Student: A tyrosine in a glycine-rich stretch stands out at this site on a Cyanovirin-N domain-containing protein. The target is: MPDLRSFDTCQNMRIKQYNWLVATTTTHSGQEAESEIDLNEFIGMGGVKAYWGGRNLSLFSTHLRMDGTVLQFTMVKMSGPKYDPIIEYEDGSINLKEHIWVDHEGKLVYVS

The starting antibody Fv is: VH: QVQLVQSGAEVKKPGASVKVSCKASGYTFSYYNYSWVRQAPGQGLEWMGVINPRGITRYAQKLQGRVTMTTDTSTSTAYMELRSLRSDDTAVYYCARVYDYALDVWGQGTTVTVSS VL: DIQMTQSPSSLSASVGDRVTITCRASEDIIFFLSWYQQKPGKAPKLLIYATDKLETGVPSRFSGSGSGTDFTLTISSLQPEDFATYYCQQDFSDLTFGQGTKLEIK

Modelled complex:
Amino acid sequence: MPDLRSFDTCQNMRIKQYNWLVATTTTHSGQEAESEIDLNEFIGMGGVKAYWGGRNLSLFSTHLRMDGTVLQFTMVKMSGPKYDPIIEYEDGSINLKEHIWVDHEGKLVYVS
Amino acid sequence: QVQLVQSGAEVKKPGASVKVSCKASGYTFSYYNYSWVRQAPGQGLEWMGVINPRGITRYAQKLQGRVTMTTDTSTSTAYMELRSLRSDDTAVYYCARVYDYALDVWGQGTTVTVSS
Amino acid sequence: DIQMTQSPSSLSASVGDRVTITCRASEDIIFFLSWYQQKPGKAPKLLIYATDKLETGVPSRFSGSGSGTDFTLTISSLQPEDFATYYCQQDFSDLTFGQGTKLEIK
């Protein structure tokens, strides 16, 4: 991998405006930068699970929040009759260090 | 009965805007996302975008900057507005409810004709 | 965007025939694939969602299969009311439809 740094080198990981991951990153030389990346561009939802390579995560979930490198979220689970479903809320997570890296300039990047 | 009922047909000139309404009944409107799909005469289905119950939207890239989708939970109504109309925007416009990543309930369609 | 390519674009068949329509995604969509039927002048109607789940009220002669990038809709014994255009659709990414398959009476 050319000069990519692990996401776990970042600090102050948080979610802004429902779907934006924001973090304090470092450049290759160690200088601090702020970077953000739109999670809706590469994470989707299906059933009760998040998937890399999909899109529109925040359209199908709520309360996106960071715990270290782990994205946590709450999703609506529907069951029973389609006309009057039983609504339940279920928490899920996906570790962003699986596919989020920091480039030479300190920018957050998605690598498939 | 679960249904989506759309506003009536529109005839517009190039450069105008159109706003189509989609009223839901028979279920809890605010549990679902709503997609808009259009179909030009003799052509296939084209996705335009989606809106969730919190007002978060995603638009097809081709239409970015020309389309706005909104909802009004108090009237159980979804709206789609398309601006700067062109003759190739002539189509039937559908709203559809999203269930399990599919479009399970469709409106009857709204014909929009753009002609000079 | 994920392109959905249907085959064939059109076909003719007789009542009672077994019909197979295929749909190929340009990227892995896991199982996020739906099938729709559309008759002239009407809105599309959902037949199959999540690859192989039959929508309520859809006859059991309709079935879906596949995974990843290759998916199939099968009509086991064609009926007169099945002559229509069929679309596949993915929603793993931004939603896209296949170009459609027109099924006509032979």

How should I read the results?

Tutor: Structures and outcomes alike are computed predictions, plausible but untested by experiment. Binder residues are marked heavy or light and numbered sequentially along each chain.

Student: What's the binding outcome of heavy N33L and Y99H with light E55D and F92L?

Tutor: A large predicted reduction. Originally, heavy N33 hydrogen-bonds to the target's L59 backbone, heavy Y99 grazes target M78 and K82, light E55 pairs with that lysine, and light F92 lies against target Y51, G53 and G54. The variant cannot be placed reliably, so the cause is unclear.

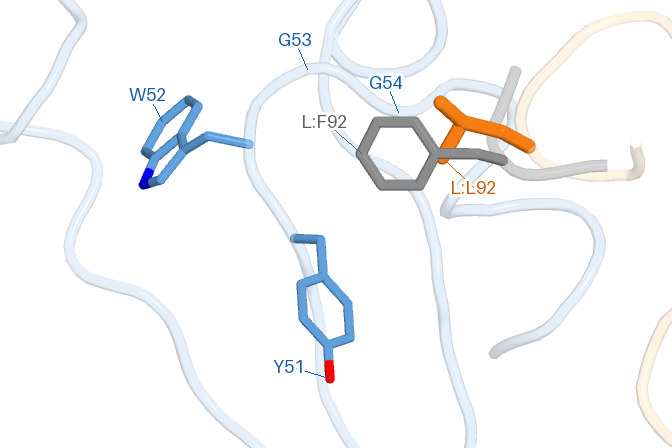
Light F92L beside target Y51, G53 and G54, with the old side chain gray, the new orange and the target blue. Throughout, dashed lines are the polar contacts of just the one model drawn; the discussion ignores those that don't recur across predictions.

Student: Do heavy Y99N and light F31I, F32T and F92Y impair binding?

Tutor: Yes, predicted binding is severely impaired. Light F32 originally covers target M45, G46 and Y51, and threonine offers much less surface. But several rings change together and no dependable complex emerges, so none can be singled out.

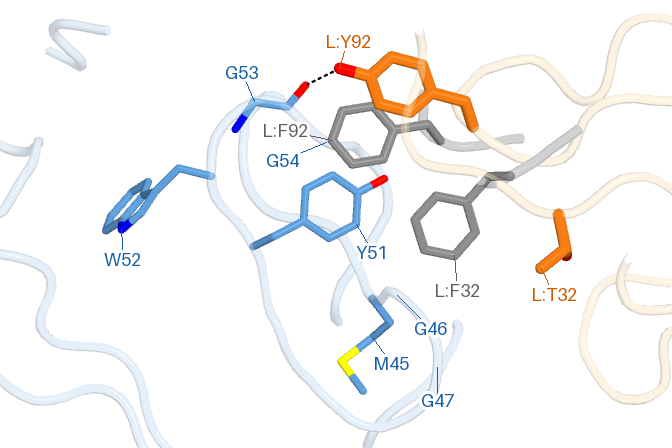
Light F92Y and F32T near target M45, G46 and Y51.

Student: Does light D91F reduce binding?

Tutor: No, it increases predicted binding. The aspartate hardly reaches target F60, whereas phenylalanine rests against it. A ring probably suits that nonpolar neighbour better than a charge, even though light S93 loses its hydrogen bond to target R55. This becomes the best design so far.

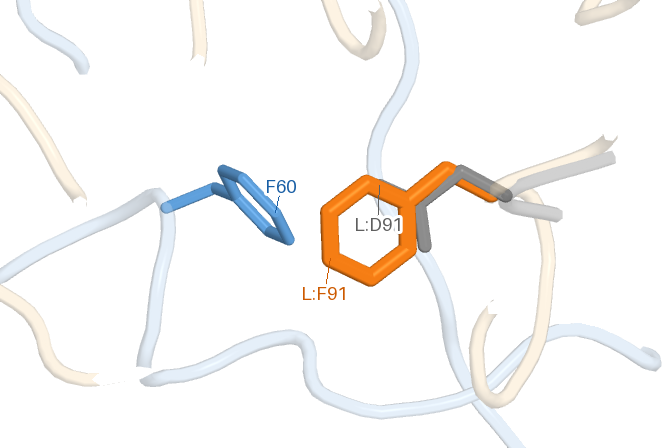
Light D91F beside target F60.

Student: So if I add light F31Y and S93G, does binding go down?

Tutor: No, it is predicted to go up, and both are kept. Light 31 shifts its faint contact from target Y51 to G47, light 93 eases away from target R55, and heavy Y101 gains a hydrogen bond to the target's G47 backbone. That bond may help, though either substitution could be responsible.

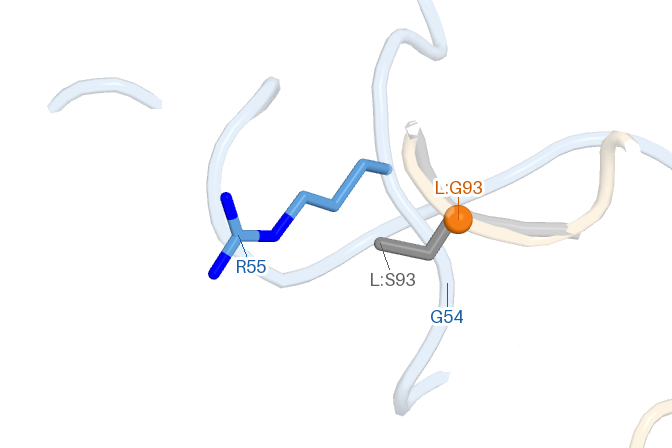
Light S93G beside target G54 and R55.

Student: What's the outcome of heavy N33I with light K53E?

Tutor: No meaningful shift is predicted, so neither is kept. Heavy 33 trades its backbone hydrogen bond for nonpolar contact with target L59 and F60, while heavy I56 loses touch with L59, perhaps an even exchange. Light 53 has no lasting contact either way.

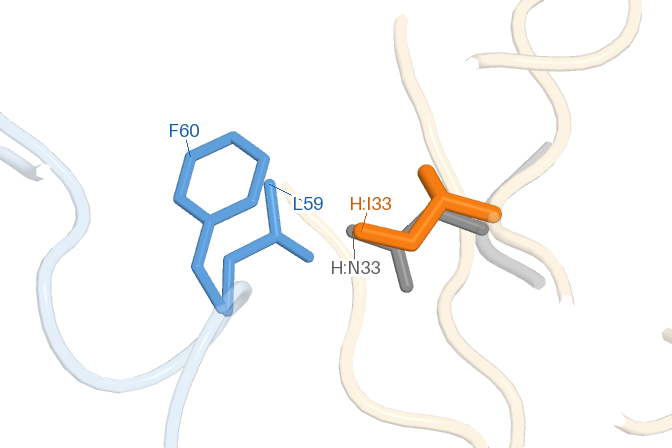
Heavy N33I beside target L59 and F60.

Student: Does light F32W impair binding?

Tutor: No, modelled binding is left intact. Phenylalanine meets target G46 and Y51, while tryptophan meets G46 and G47. The larger ring seems merely to move the contact, and it is not adopted.

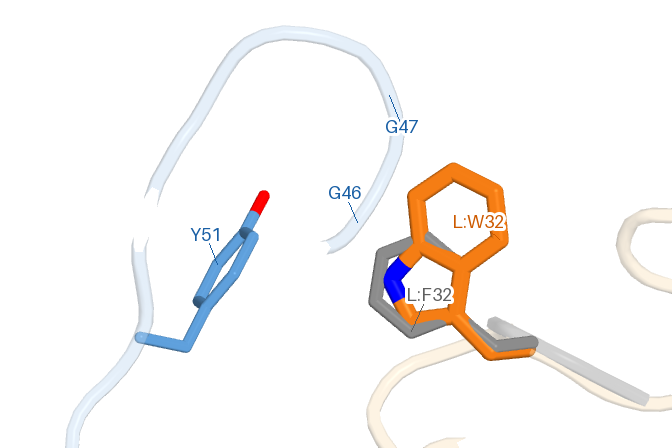
Light F32W near target G46, G47 and Y51.

Student: Do heavy N52I, R54S and Y99D with light E55Y reduce binding?

Tutor: Yes, predicted binding falls sharply. Beforehand, heavy N52 and R54 hydrogen-bond to the target backbone at S58, L59 and S61, heavy Y99 leans on target M78 and K82, and light E55 forms a salt bridge with K82. Removing those polar partners may be costly, but the variant's position is too uncertain to tell.

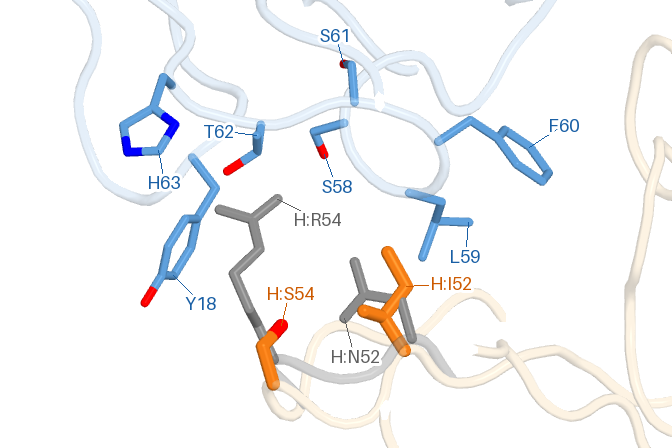
Heavy R54S and N52I, laid onto the earlier design's pose, near target S58, L59, S61 and T62.

Student: If I introduce heavy R58S and R97E with light D94E, does binding go down?

Tutor: Yes, it is expected to drop. Heavy 58 gives up its salt bridge with target E41 for a hydrogen bond to target N56, while light 94 loses its own bond to N56. Heavy 97 stays marginal. The new contacts, including some with target Y83 and P85, apparently fail to compensate.

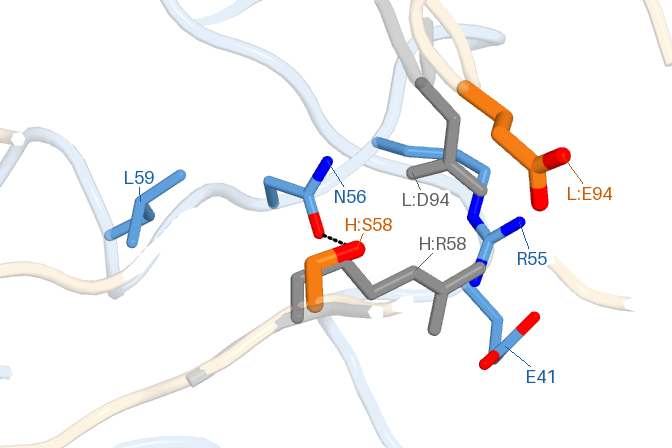
Heavy R58S and light D94E near target E41, R55 and N56.

Student: What comes of heavy R58F with light F91M?

Tutor: A large reduction in predicted binding. Heavy F58 sits against target R55 and N56 but cannot pair with E41, and light M91 loses hold of target F60. Either loss could outweigh relieving the repulsion between heavy R58 and target R55.

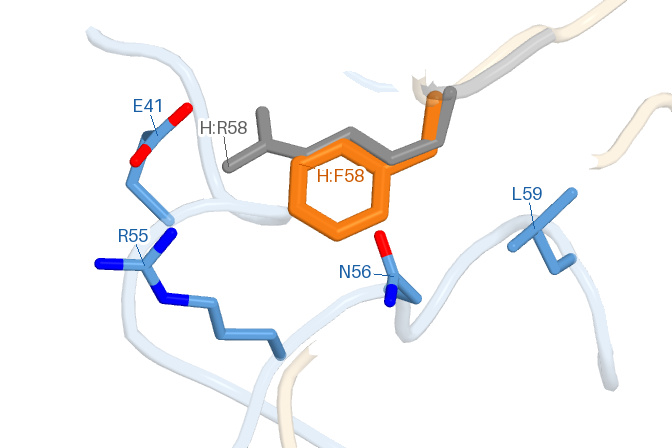
Heavy R58F near target E41, R55 and N56.

Student: Does light F92I impair binding?

Tutor: Yes, modelled binding is badly impaired. The backbone hydrogen bond to target R55 survives, but packing against target Y51, G53 and G54 disappears, and heavy-chain hydrogen bonds shift too. Glycines leave the backbone exposed, and a flat ring probably covers it better than a branched side chain.

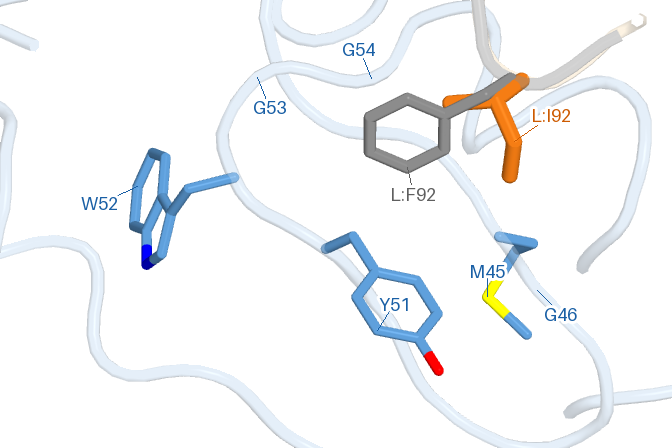
Light F92I near target Y51, G53 and G54.

Student: Do heavy G26F, Y27N and N33I reduce binding?

Tutor: No, they increase predicted binding, and all carry forward. Heavy I33 swaps the bond to target L59 for packing against F60. Heavy 26 still only brushes target Y83, and heavy 27 makes no stable contact. Elsewhere, heavy T28 reaches target P85 and light F92 reaches target G44. Heavy N33I brings no gain alongside light K53E, so the credit belongs to the combination.

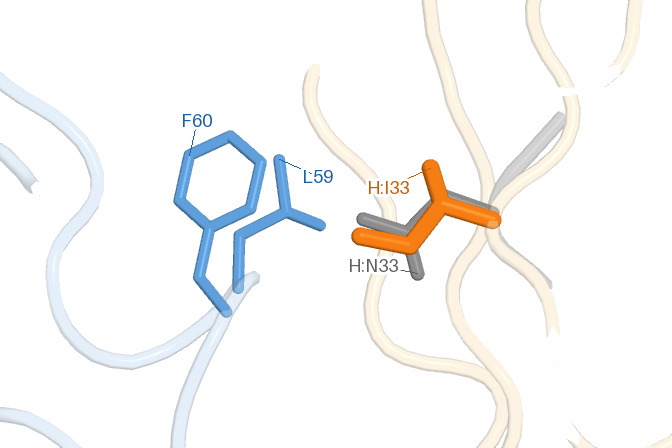
Heavy N33I next to target L59 and F60.

Student: So with heavy F26L, Y99G and Y101N plus light I30V, does binding go down?

Tutor: Yes, it drops in the prediction. Heavy Y101 spans target M45, G46, G47 and F60 and bonds to the G47 backbone, whereas asparagine only skims that region. Heavy G99 also loses target M78. Light V30 keeps target Y51 and heavy L26 settles against target Y83, so the missing tyrosines are the likelier cause.

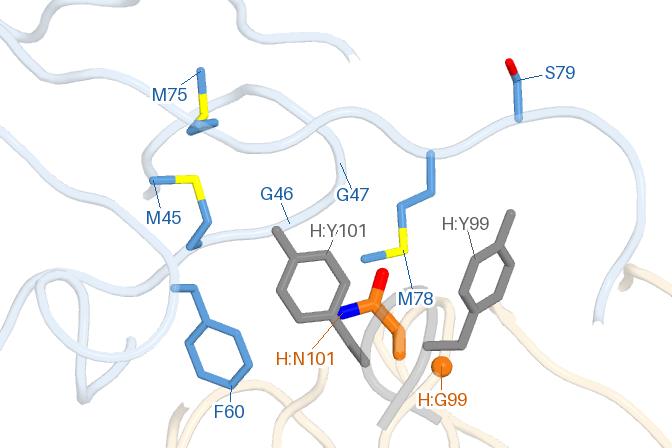
Heavy Y101N and Y99G near target M45, G46, G47, F60 and M78.

Student: What's the binding outcome of heavy R54K with light F91V and F92V?

Tutor: A steep computed reduction. Heavy K54 retains target T62, but light V91 loses target F60, and light V92 keeps only target G54. Valine seems too short for either place, consistent with the single substitutions at light 91 and 92.

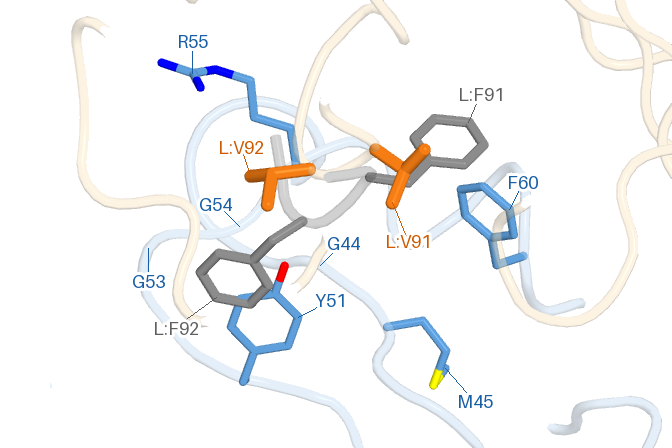
Light F92V and F91V near target Y51, G54 and F60.

Student: Does heavy N52F impair binding?

Tutor: Yes, predicted binding suffers greatly. The asparagine nestles against target L59 and hydrogen-bonds to its backbone. A phenyl ring cannot make that bond and may not fit, although there is no trustworthy structure of the variant complex to confirm this.

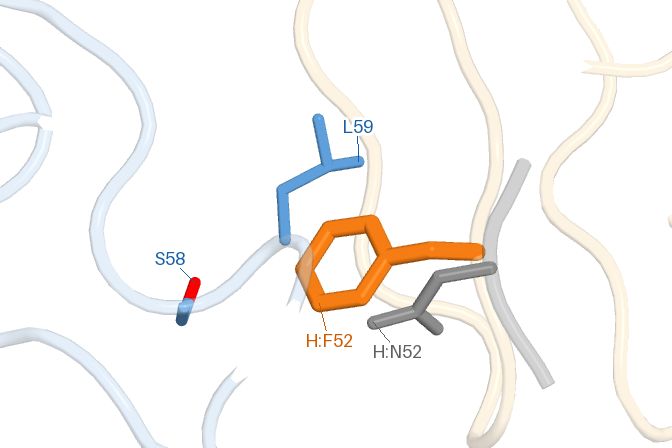
Heavy N52F beside target S58 and L59.

Student: Do heavy Y99R and D104E with light G93A reduce binding?

Tutor: No, predicted binding holds. Heavy R99 meets target M78 just as tyrosine does, heavy E104 loosens from target K82, and light A93 gains contact with target R55. These changes may cancel, and the best design so far stays as it is.

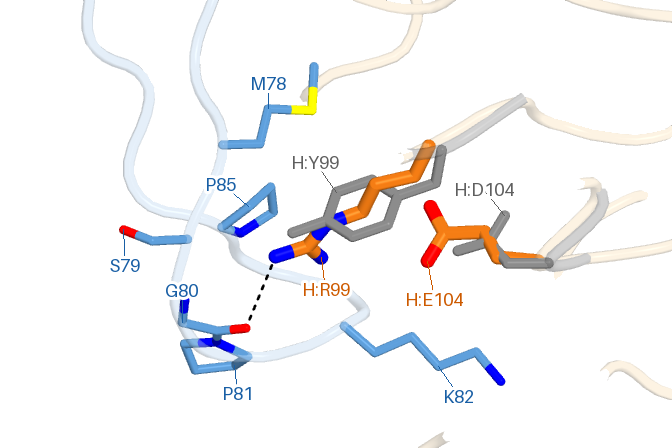
Heavy Y99R and D104E near target M78 and K82.

Student: If I introduce heavy F26A, Y32R and V50F with light F32L, does binding go down?

Tutor: No, it is predicted to go up, and all are kept. Heavy F50 reaches target N56 as well as L59, heavy R32 preserves the contact with target M78, and heavy A26 has no regular partner. Light L32 keeps target G46 but loses Y51, while light Y31 gains G46 and a bond to the G47 backbone. The gains presumably outweigh lost packing by heavy N52 and Y99, but no substitution is isolated.

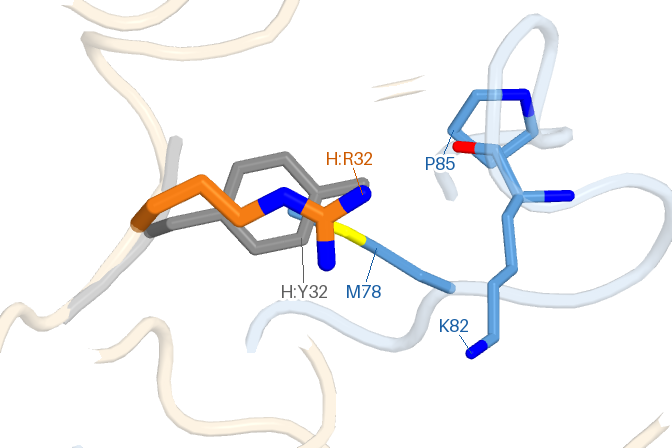
Heavy Y32R near target M78, K82 and P85.

Student: Which design is best overall?

Tutor: That one, with predicted binding far better than at the start. It carries heavy G26A, Y27N, Y32R, N33I and V50F, and light F31Y, F32L, D91F and S93G: VH: QVQLVQSGAEVKKPGASVKVSCKASANTFSYRIYSWVRQAPGQGLEWMGFINPRGITRYAQKLQGRVTMTTDTSTSTAYMELRSLRSDDTAVYYCARVYDYALDVWGQGTTVTVSS VL: DIQMTQSPSSLSASVGDRVTITCRASEDIIYLLSWYQQKPGKAPKLLIYATDKLETGVPSRFSGSGSGTDFTLTISSLQPEDFATYYCQQFFGDLTFGQGTKLEIK

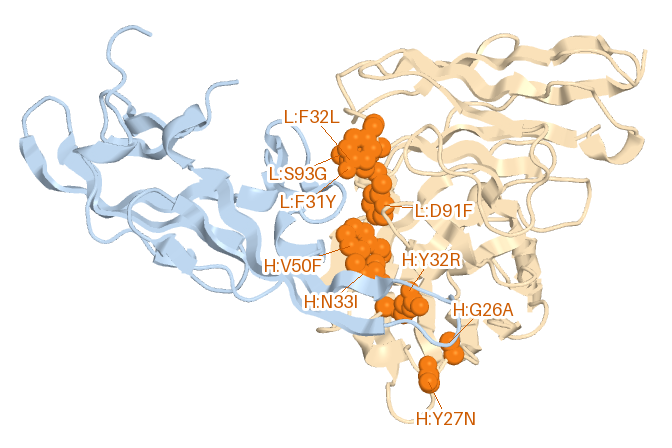
The final complex, with the target pale blue, the binder pale orange and side chains that differ from the start as orange spheres.

Student: What does this target want from a binder?

Tutor: The predictions favor aromatic rings on its nonpolar and glycine-rich surfaces: light F91 against target F60, light F92 across target Y51, G53 and G54, and probably heavy Y101 along target M45 to G47. They also favor a small hydrogen-bonding side chain, heavy N52, at the target's L59 backbone.

Less certainly, since the evidence comes from grouped substitutions, they favor keeping heavy R58 opposite target E41, light E55 opposite target K82, and light D94 by target R55 and N56. Light 32 is more forgiving, accepting tryptophan or, alongside other changes, leucine. Avoid branched aliphatic replacements for light F91 and F92, a bulky ring at heavy 52, and stripping several polar partners at once.